# Nanobody replacements against a *Colletotrichum* N-terminal domain protein

The target was a fungal N-terminal domain-containing protein from the *Colletotrichum gloeosporioides* species complex.

Target sequence: MAEALGVTASLIAILELSTKTIAYILAARNAAREKADLASEIRACQILISGIIGVVDSDHWTTTLEVLSQPGGPLAALEAIFIEILEKIDSRDGWRRGLRALKWPFDEKHIKNLLVKIGGHKESLCLALSGETRLVLSKLAH

Starting nanobody, numbered sequentially along the chain: QVQLVESGGGLVQAEGSLRLSCLVSGDISNVIYIGWYRQAPGKQREFVARILSSGRIDYADSVRGRFTISKDNSKKTLYLQMGSLQPEDTAVYYCRLFGLFSYWGQGTQVTVSS

Backbone model:
């Protein structure tokens, strides 16, 4: 029970972080079409994380949540990626003057690498959520 | 409107220990992480350790196993326990709060003598 509450708080924090990350991406100037792709992949992760939060109170989810939450696991990796994006977009030049000039700092190669990494972790979340849904249905049938 | 005040720096012999403190005041809503950075003379400011709002703790490889970051929410204080100190740990240590805005303290000098 204490571990489930801690994991739920972590999931909510990552969800809030993803929301801030999308807001910065959309606000950054001089971004090309890649900002829409990046925002869309992060939104897909949001949907999956929200789905996991919706089922986390169930006793049968504890093993999967432990695997997802491990160091080097998909949740830790996504959190680090979102922080990396936020730190790179954050511009000191405009931050304290009341008019923020968030500039797009990523070249095409960097965006492609980010999309690949996020996509892989997105697939891990998707697989975990599908597997847990099947377990829930199996237990209810018995 | 966040203020960060570091303390606890000083001169210490190699293999010694120090504990740094960072007192946080002001509006701390929307925090993403709080942590420590350091800057040696002639070098770029580098990451040392941080506590994320999720509770996850990250360390730089150069300090993992020797330094411990912690916080006391009731005292609004971030700590860095530094053990097994070496001369290459000599730097000004800065507290950082990253969130809606990025805030830095004024720094505290740590000097490790051989």
């Amino acid at each position: 029970m204490a571990e489930a509450l801690g994991v739920t708080a972590s999931l909510i924090a990552i969800l809030e972080l993803s929301t801030k990350t999308i807001a910065y991406i959309l606000a950054a100037r001089n971004a090309a079409r890649e900002k829409a792709d990046l925002a869309s992949e992060i939104r897909a992760c949001q949907i999956l994380i929200s789905g996991i939060i919706g089922v986390v109170d169930s006793d049968h989810w504890t093993t999967t949540l432990e695997v997802l939450s491990q160091p080097g696991g998909p949740l830790a990796a996504l959190e680090a990626i979102f922080i990396e994006i936020l730190e790179k977009i954050d511009s000191r030049d405009g931050w304290r003057r009341g008019l923020r000039a968030l500039k797009w700092p990523f070249d095409e190669k960097h965006i492609k690498n980010l999309l690949v990494k996020i996509g892989g972790h997105k697939e891990s979340l998707c697989l975990a959520l599908s597997g847990e849904t099947r377990l829930v249905l199996s237990k209810l049938a018995h | 409107q966040v203020q960060l005040v570091e303390s606890g720096g000083g001169l210490v012999q190699a293999e010694g220990s120090l504990r740094l403190s960072c007192l946080v005041s002001g509006d701390i809503s929307n925090v993403i992480y709080i942590g420590w950075y350091r800057q040696a003379p002639g070098k770029q400011r580098e990451f040392v350790a941080r506590i994320l709002s999720s509770g996850r703790i990250d360390y730089a490889d150069s300090v993992r196993g020797r330094f411990t970051i912690s916080k006391d929410n009731s005292k609004k204080t971030l700590y860095l326990q530094m053990g097994s100190l070496q001369p290459e740990d000599t730097a000004v240590y800065y507290c950082r709060l990253f969130g809606l805005f990025s805030y830095w303290g004024q720094g505290t000098q740590v000097t490790v003598s051989s």

All structures and binding effects described here were computed, and none was measured.

## The binder's CDR3 loop and position 52

The first mutant, F98W in CDR3, was predicted to be damaging relative to the starting design. The binder's Phe98 had rested against Leu86 and Glu87 of the target, whereas with tryptophan the complex could not be modelled reliably. The larger indole may have fitted poorly in the space occupied by the phenyl ring.

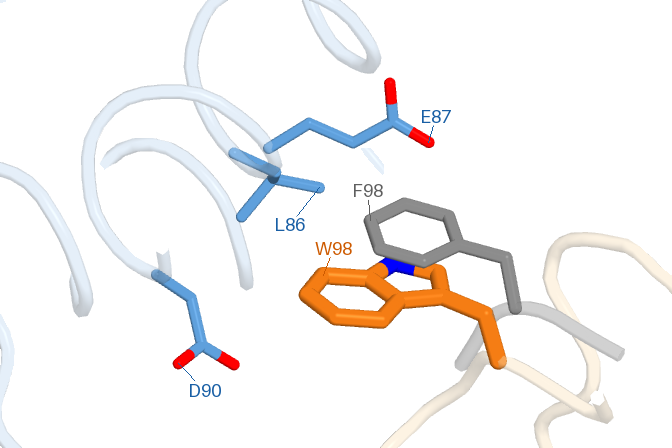
F98W is shown near Leu86, Glu87 and Asp90, with the old side chain in gray, the new one in orange and the target's residues in blue. Throughout, dashed lines are the polar contacts of just the one model drawn; some don't hold up in repeat predictions, and the text doesn't count them.

L52E, in CDR2, was also predicted to be damaging. Leu52 had lain against the target's Glu79 and Ile83, and the mutant had no dependable binding arrangement. A carboxylate here would plausibly be repelled by Glu79 and offer little to the hydrophobic Ile83. The starting design remained the running best.

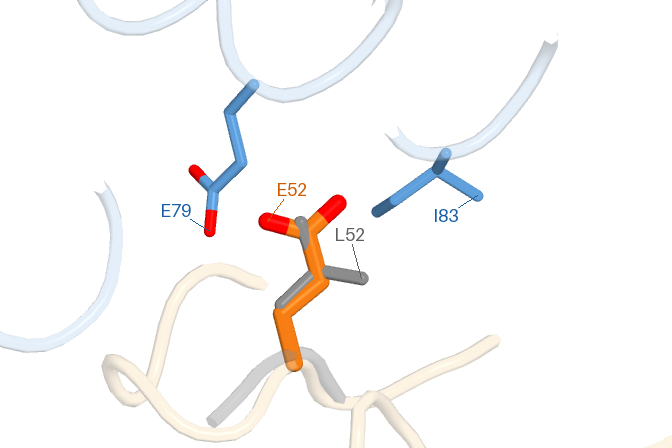
L52E is laid onto the earlier design's pose, beside the target's Glu79 and Ile83.

The CDR3 replacement L100M was predicted to be advantageous and became the running best. The binder's Leu100 had only grazed the target's Tyr24 and Arg100, and methionine made similarly faint contact with Lys20, Tyr24 and Asp90. Its flexible, unbranched chain may have suited this surface better, although such light contacts did not explain the gain.

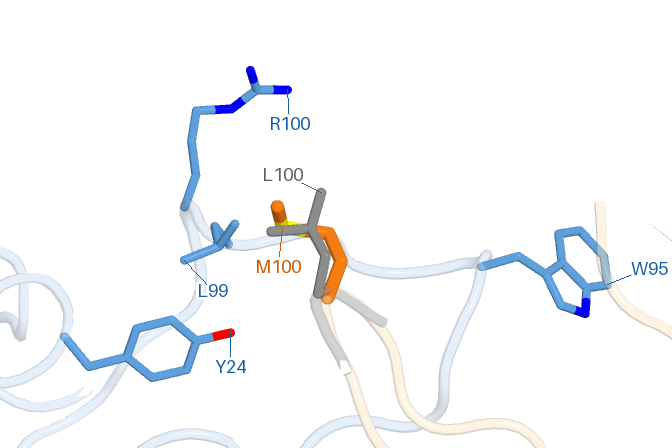
L100M is shown with the target's Tyr24, Trp95, Leu99 and Arg100.

Next to it, G99D was predicted to be advantageous too, and was carried forward. Gly99 had brushed the target's Tyr24, while the aspartate had no consistent partner. The gains lay elsewhere: the binder's Met100 settled against the target's Tyr24 and Leu86, and its Ser54 formed a backbone hydrogen bond with Ser10, although its Ile32 lost contact with Lys20. Replacing a flexible glycine may have restrained the loop in a shape that presented the methionine more effectively.

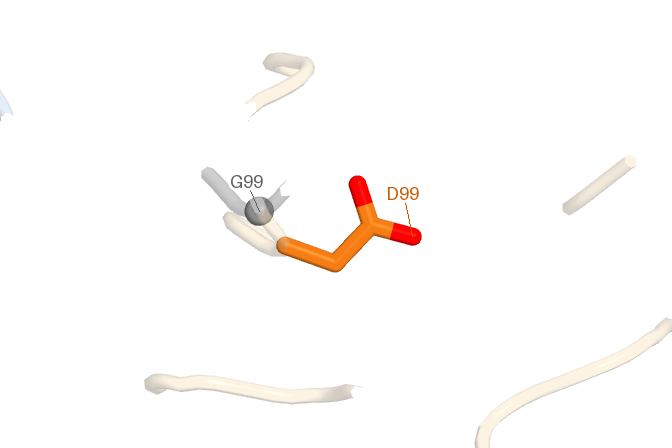
G99D is shown with no target residue close enough to be drawn.

F98Y was predicted to be tolerated, and the running best stayed as it was. Tyrosine kept the ring's contact with the target's Glu87 but not with Leu86. The site apparently accepted another six-membered aromatic ring, with no net benefit from the hydroxyl.

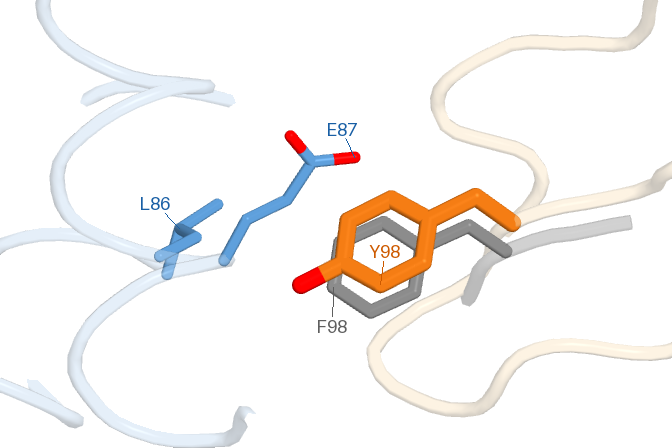
F98Y is shown with the target's Leu86 and Glu87.

Further along CDR3, F101R was likewise predicted to be tolerated and was not retained. Phe101 had leaned on the target's Arg92 and Trp95, whereas arginine only skimmed Asp90 and formed no salt bridge with it. Since those aromatic contacts could be given up without evident cost, they probably contributed little.

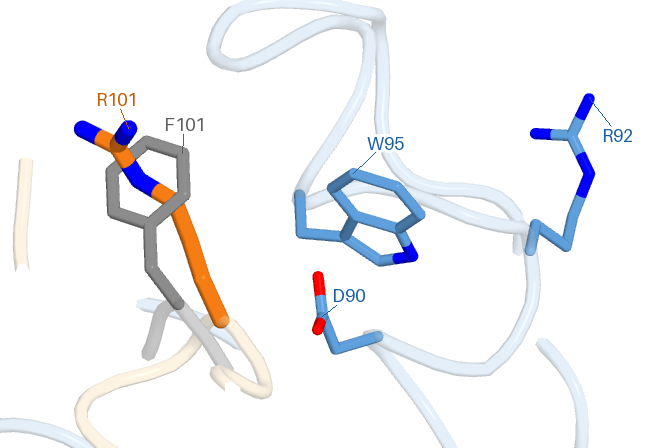
F101R is shown with the target's Asp90, Arg92 and Trp95.

## The CDR2 side of the interface

The CDR2 mutant R50S was predicted to be severely damaging. Arg50 had lain against the target's Ile83, and with serine no convincing complex emerged. The long arginine side chain may have covered hydrophobic surface beyond the reach of a short residue, or complemented the acidic surroundings, but its modest contact did not account for so large a loss.

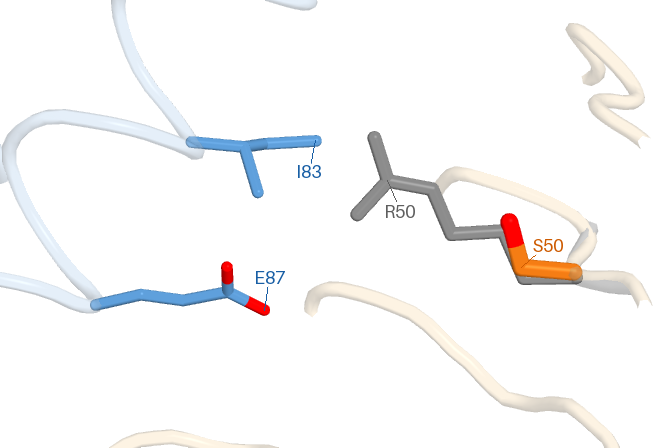
R50S is laid onto the earlier design's pose, near the target's Ile83 and Glu87.

For S54V, in the same loop, the prediction was again strongly damaging. Ser54 had nestled against the target's Ser10, making a backbone hydrogen bond with it, and had also hydrogen-bonded to Glu79. Valine gave up these interactions and contacted Leu5 and Ala13 instead. New backbone hydrogen bonds, from the binder's Met100 to the target's Tyr24 and from its Ser102 to Asp90, did not compensate. The position seemed to need a small side chain able to donate a hydrogen bond to the carboxylate.

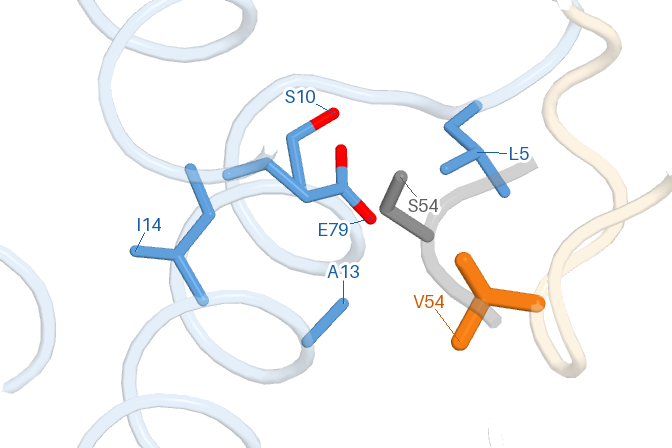
S54V is shown with the target's Leu5, Ser10, Ala13, Ile14 and Glu79.

Combining CDR2 and CDR3 replacements, R50N+F98H was predicted to be damaging. The nanobody adopted a different pose, in which position 50 had left the target's Ile83 and Asn50 only brushed Ile12. His98 lay against the target's Leu15 and Thr19, hydrogen-bonding to the latter, in place of phenylalanine's contacts with Leu86 and Glu87. Either replacement could have unsettled the original arrangement, and neither was kept.

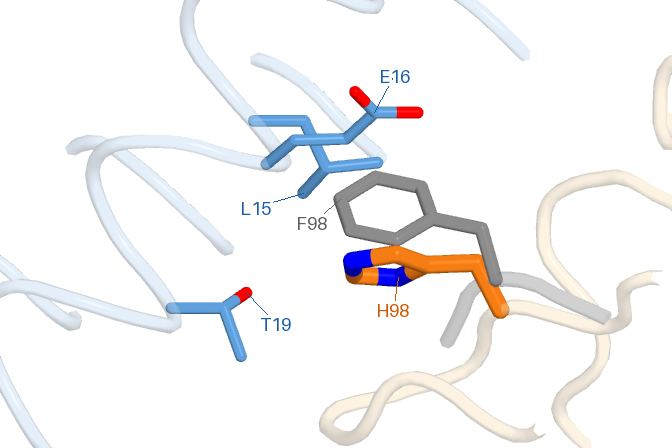
F98H is shown near the target's Leu15, Glu16 and Thr19, with the old binder laid onto the new pose.

S53V, in CDR2, was predicted to be advantageous and joined L100M and G99D in the running best. Serine had scarcely reached the target's Ala13, whereas valine sat firmly against it, a natural pairing of small nonpolar side chains. The neighbouring Ser54 also gained contact with the target's Ile14 and a backbone hydrogen bond with Glu79, suggesting that the loop had seated more closely. Valine thus had opposite effects at adjacent positions, probably because only at position 54 did it remove a hydroxyl with a hydrogen-bonding partner on the target.

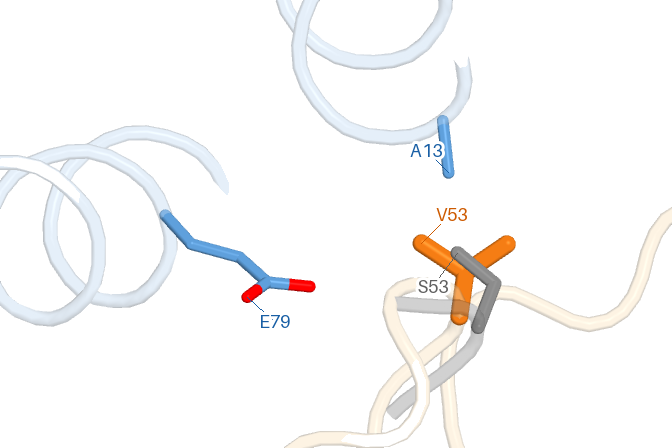
S53V is shown with the target's Ala13 and Glu79.

## Contacts along the target's Ala76 to Asp90 stretch

The mutant L52Y+M100W, altering CDR2 and CDR3, was predicted to be highly damaging. In the running best, Leu52 had met the target's Glu79 and Ile83, and Met100 had lain against Lys20, Tyr24 and Leu86. With bulky aromatic residues at both positions, the nanobody could not be placed with confidence. Crowding was a plausible cause, but it could not be assigned to either replacement alone.

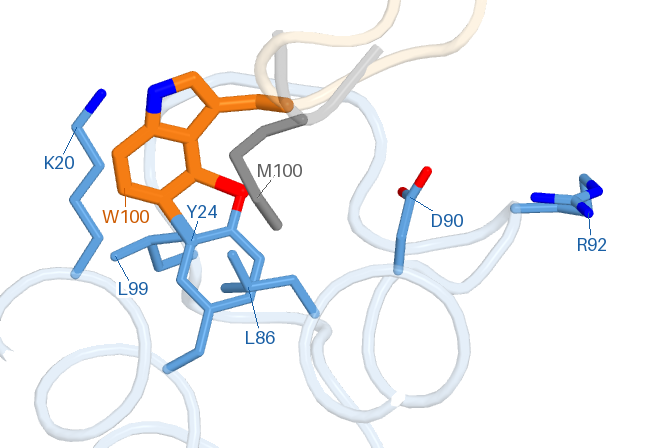
M100W is shown with the target's Lys20, Tyr24, Leu86, Asp90, Arg92 and Leu99.

R56N+F101P, spanning the same loops, was predicted to be advantageous, and both replacements entered the running best. Arg56 had formed a salt bridge with the target's Glu79, touched Ala76 and hydrogen-bonded to its backbone. The shorter, neutral asparagine made only a hydrogen bond to Glu79. Phe101 by this stage merely grazed the target's Asp90, as did the proline that replaced it.

Elsewhere, the binder's Asp99 gained a salt bridge with the target's Lys20, and Met100 exchanged its contact with Lys20 for one with Ile89. Proline may have stiffened CDR3 in a shape that allowed this, but the contributions of the two replacements could not be separated.

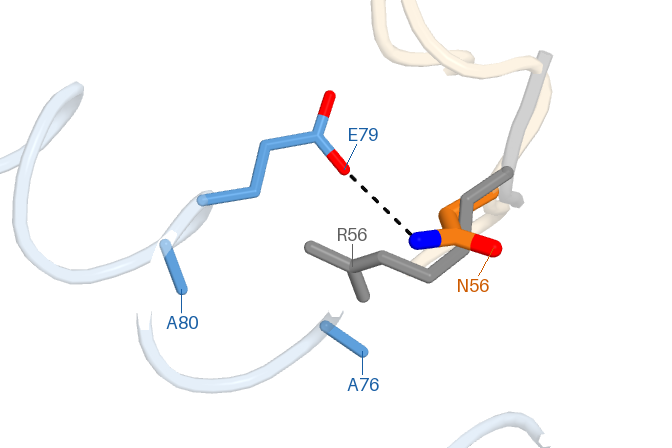
R56N is shown with the target's Ala76, Glu79 and Ala80.

Back in CDR3, F98R was predicted to be very damaging. Phe98 had been resting against the target's Leu86, Glu87 and Asp90. Arginine formed salt bridges with both acidic residues and a hydrogen bond to the Leu86 backbone, but the pose shifted. Although the binder's Ile32 gained contact with Leu86, its Ser54 lost contact with Ser10 and Ile14, including the backbone hydrogen bond to Ser10. Local charge pairing appeared to have come at the expense of the fit in CDR2. Taken together, the mutants at position 98 pointed to a preference for an uncharged ring about the size of phenylalanine's.

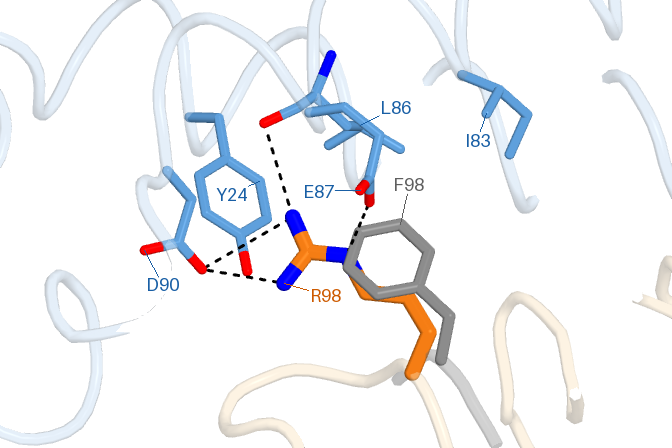
F98R is shown with the target's Tyr24, Ile83, Leu86, Glu87 and Asp90.

In CDR1, Y33F was predicted to be tolerated and did not displace the running best. Phenylalanine preserved tyrosine's contacts with the target's Ile83 and Glu87 but lacked the hydrogen bond to Glu87, and the binder's Met100 lost touch with Ile89. The ring therefore seemed to matter more than its hydroxyl.

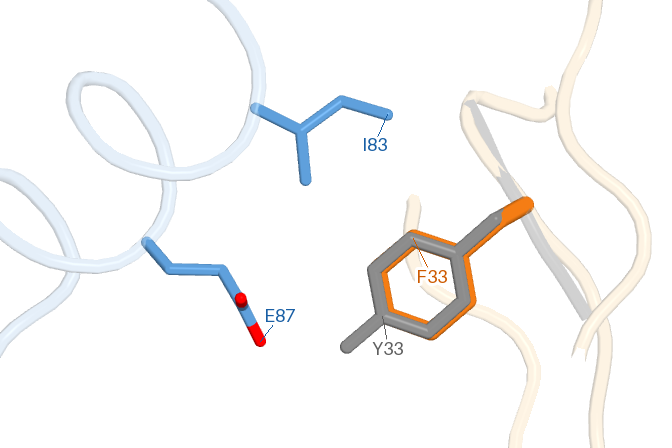
Y33F is shown with the target's Ile83 and Glu87.

The CDR2 replacement S54G was predicted to be damaging and was not kept. Glycine retained the backbone hydrogen bonds with the target's Ser10 and Glu79, but lost serine's side-chain hydrogen bond to Glu79 and its close fit against Ser10 and Ile14. The binder's Met100 again parted from Ile89. Read alongside S54V, this suggested that small size helped to preserve the backbone interactions, while the serine side chain made a contribution of its own.

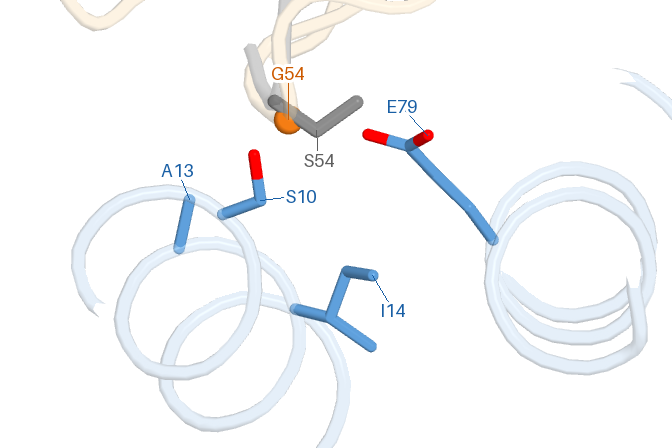
S54G is shown with the target's Ser10, Ala13, Ile14 and Glu79.

## What the target wants from a binder

The best design overall carried S53V+R56N+G99D+L100M+F101P. It was predicted to be greatly advantageous relative to the starting nanobody, and its interface was modelled with confidence.

Final sequence: QVQLVESGGGLVQAEGSLRLSCLVSGDISNVIYIGWYRQAPGKQREFVARILVSGNIDYADSVRGRFTISKDNSKKTLYLQMGSLQPEDTAVYYCRLFDMPSYWGQGTQVTVSS

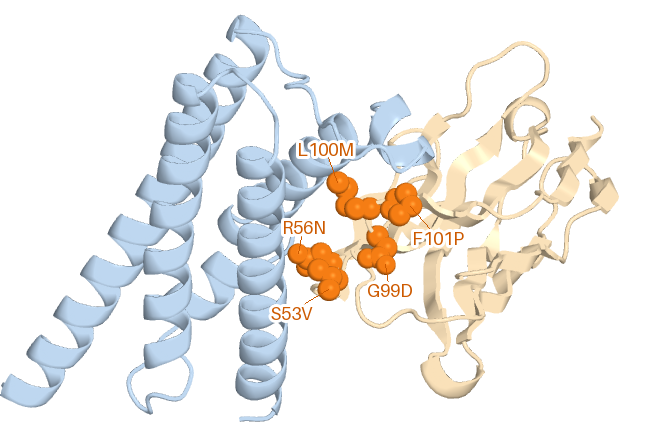
The whole final complex is shown with the target in pale blue, the binder in pale orange and the side chains that differ from the start as orange spheres.

The predictions favored well-fitted nonpolar side chains against the target's helices. The binder's Ile32 met Leu17, Lys20 and Ile83, its Leu52 met Glu79 and Ile83, and its Val53 covered Ala13. Flexible Met100 lay across Tyr24, Leu86, Ile89 and Asp90. At binder positions 33 and 98, beside the target's Glu87, phenylalanine and tyrosine served about equally well.

Polar partners completed the modelled interface. The target's Glu79 accepted hydrogen bonds from the binder's Ser54 and Asn56, while Glu87 and Lys20 formed salt bridges with the binder's Arg96 and Asp99, respectively. Ile32 and Arg96 were never varied, so their roles rested on contacts alone. The predictions also favored keeping the binder's Arg50, although it was not among the final contacts, whereas position 101 needed no aromatic ring.

On the binder, the predictions argued against an acid at position 52, serine at 50, valine or glycine at 54, tryptophan or arginine at 98, and bulky aromatic residues at 52 and 100 together. Above all, they favored keeping CDR2 and CDR3 seated at the same time over adding salt bridges that shifted the pose.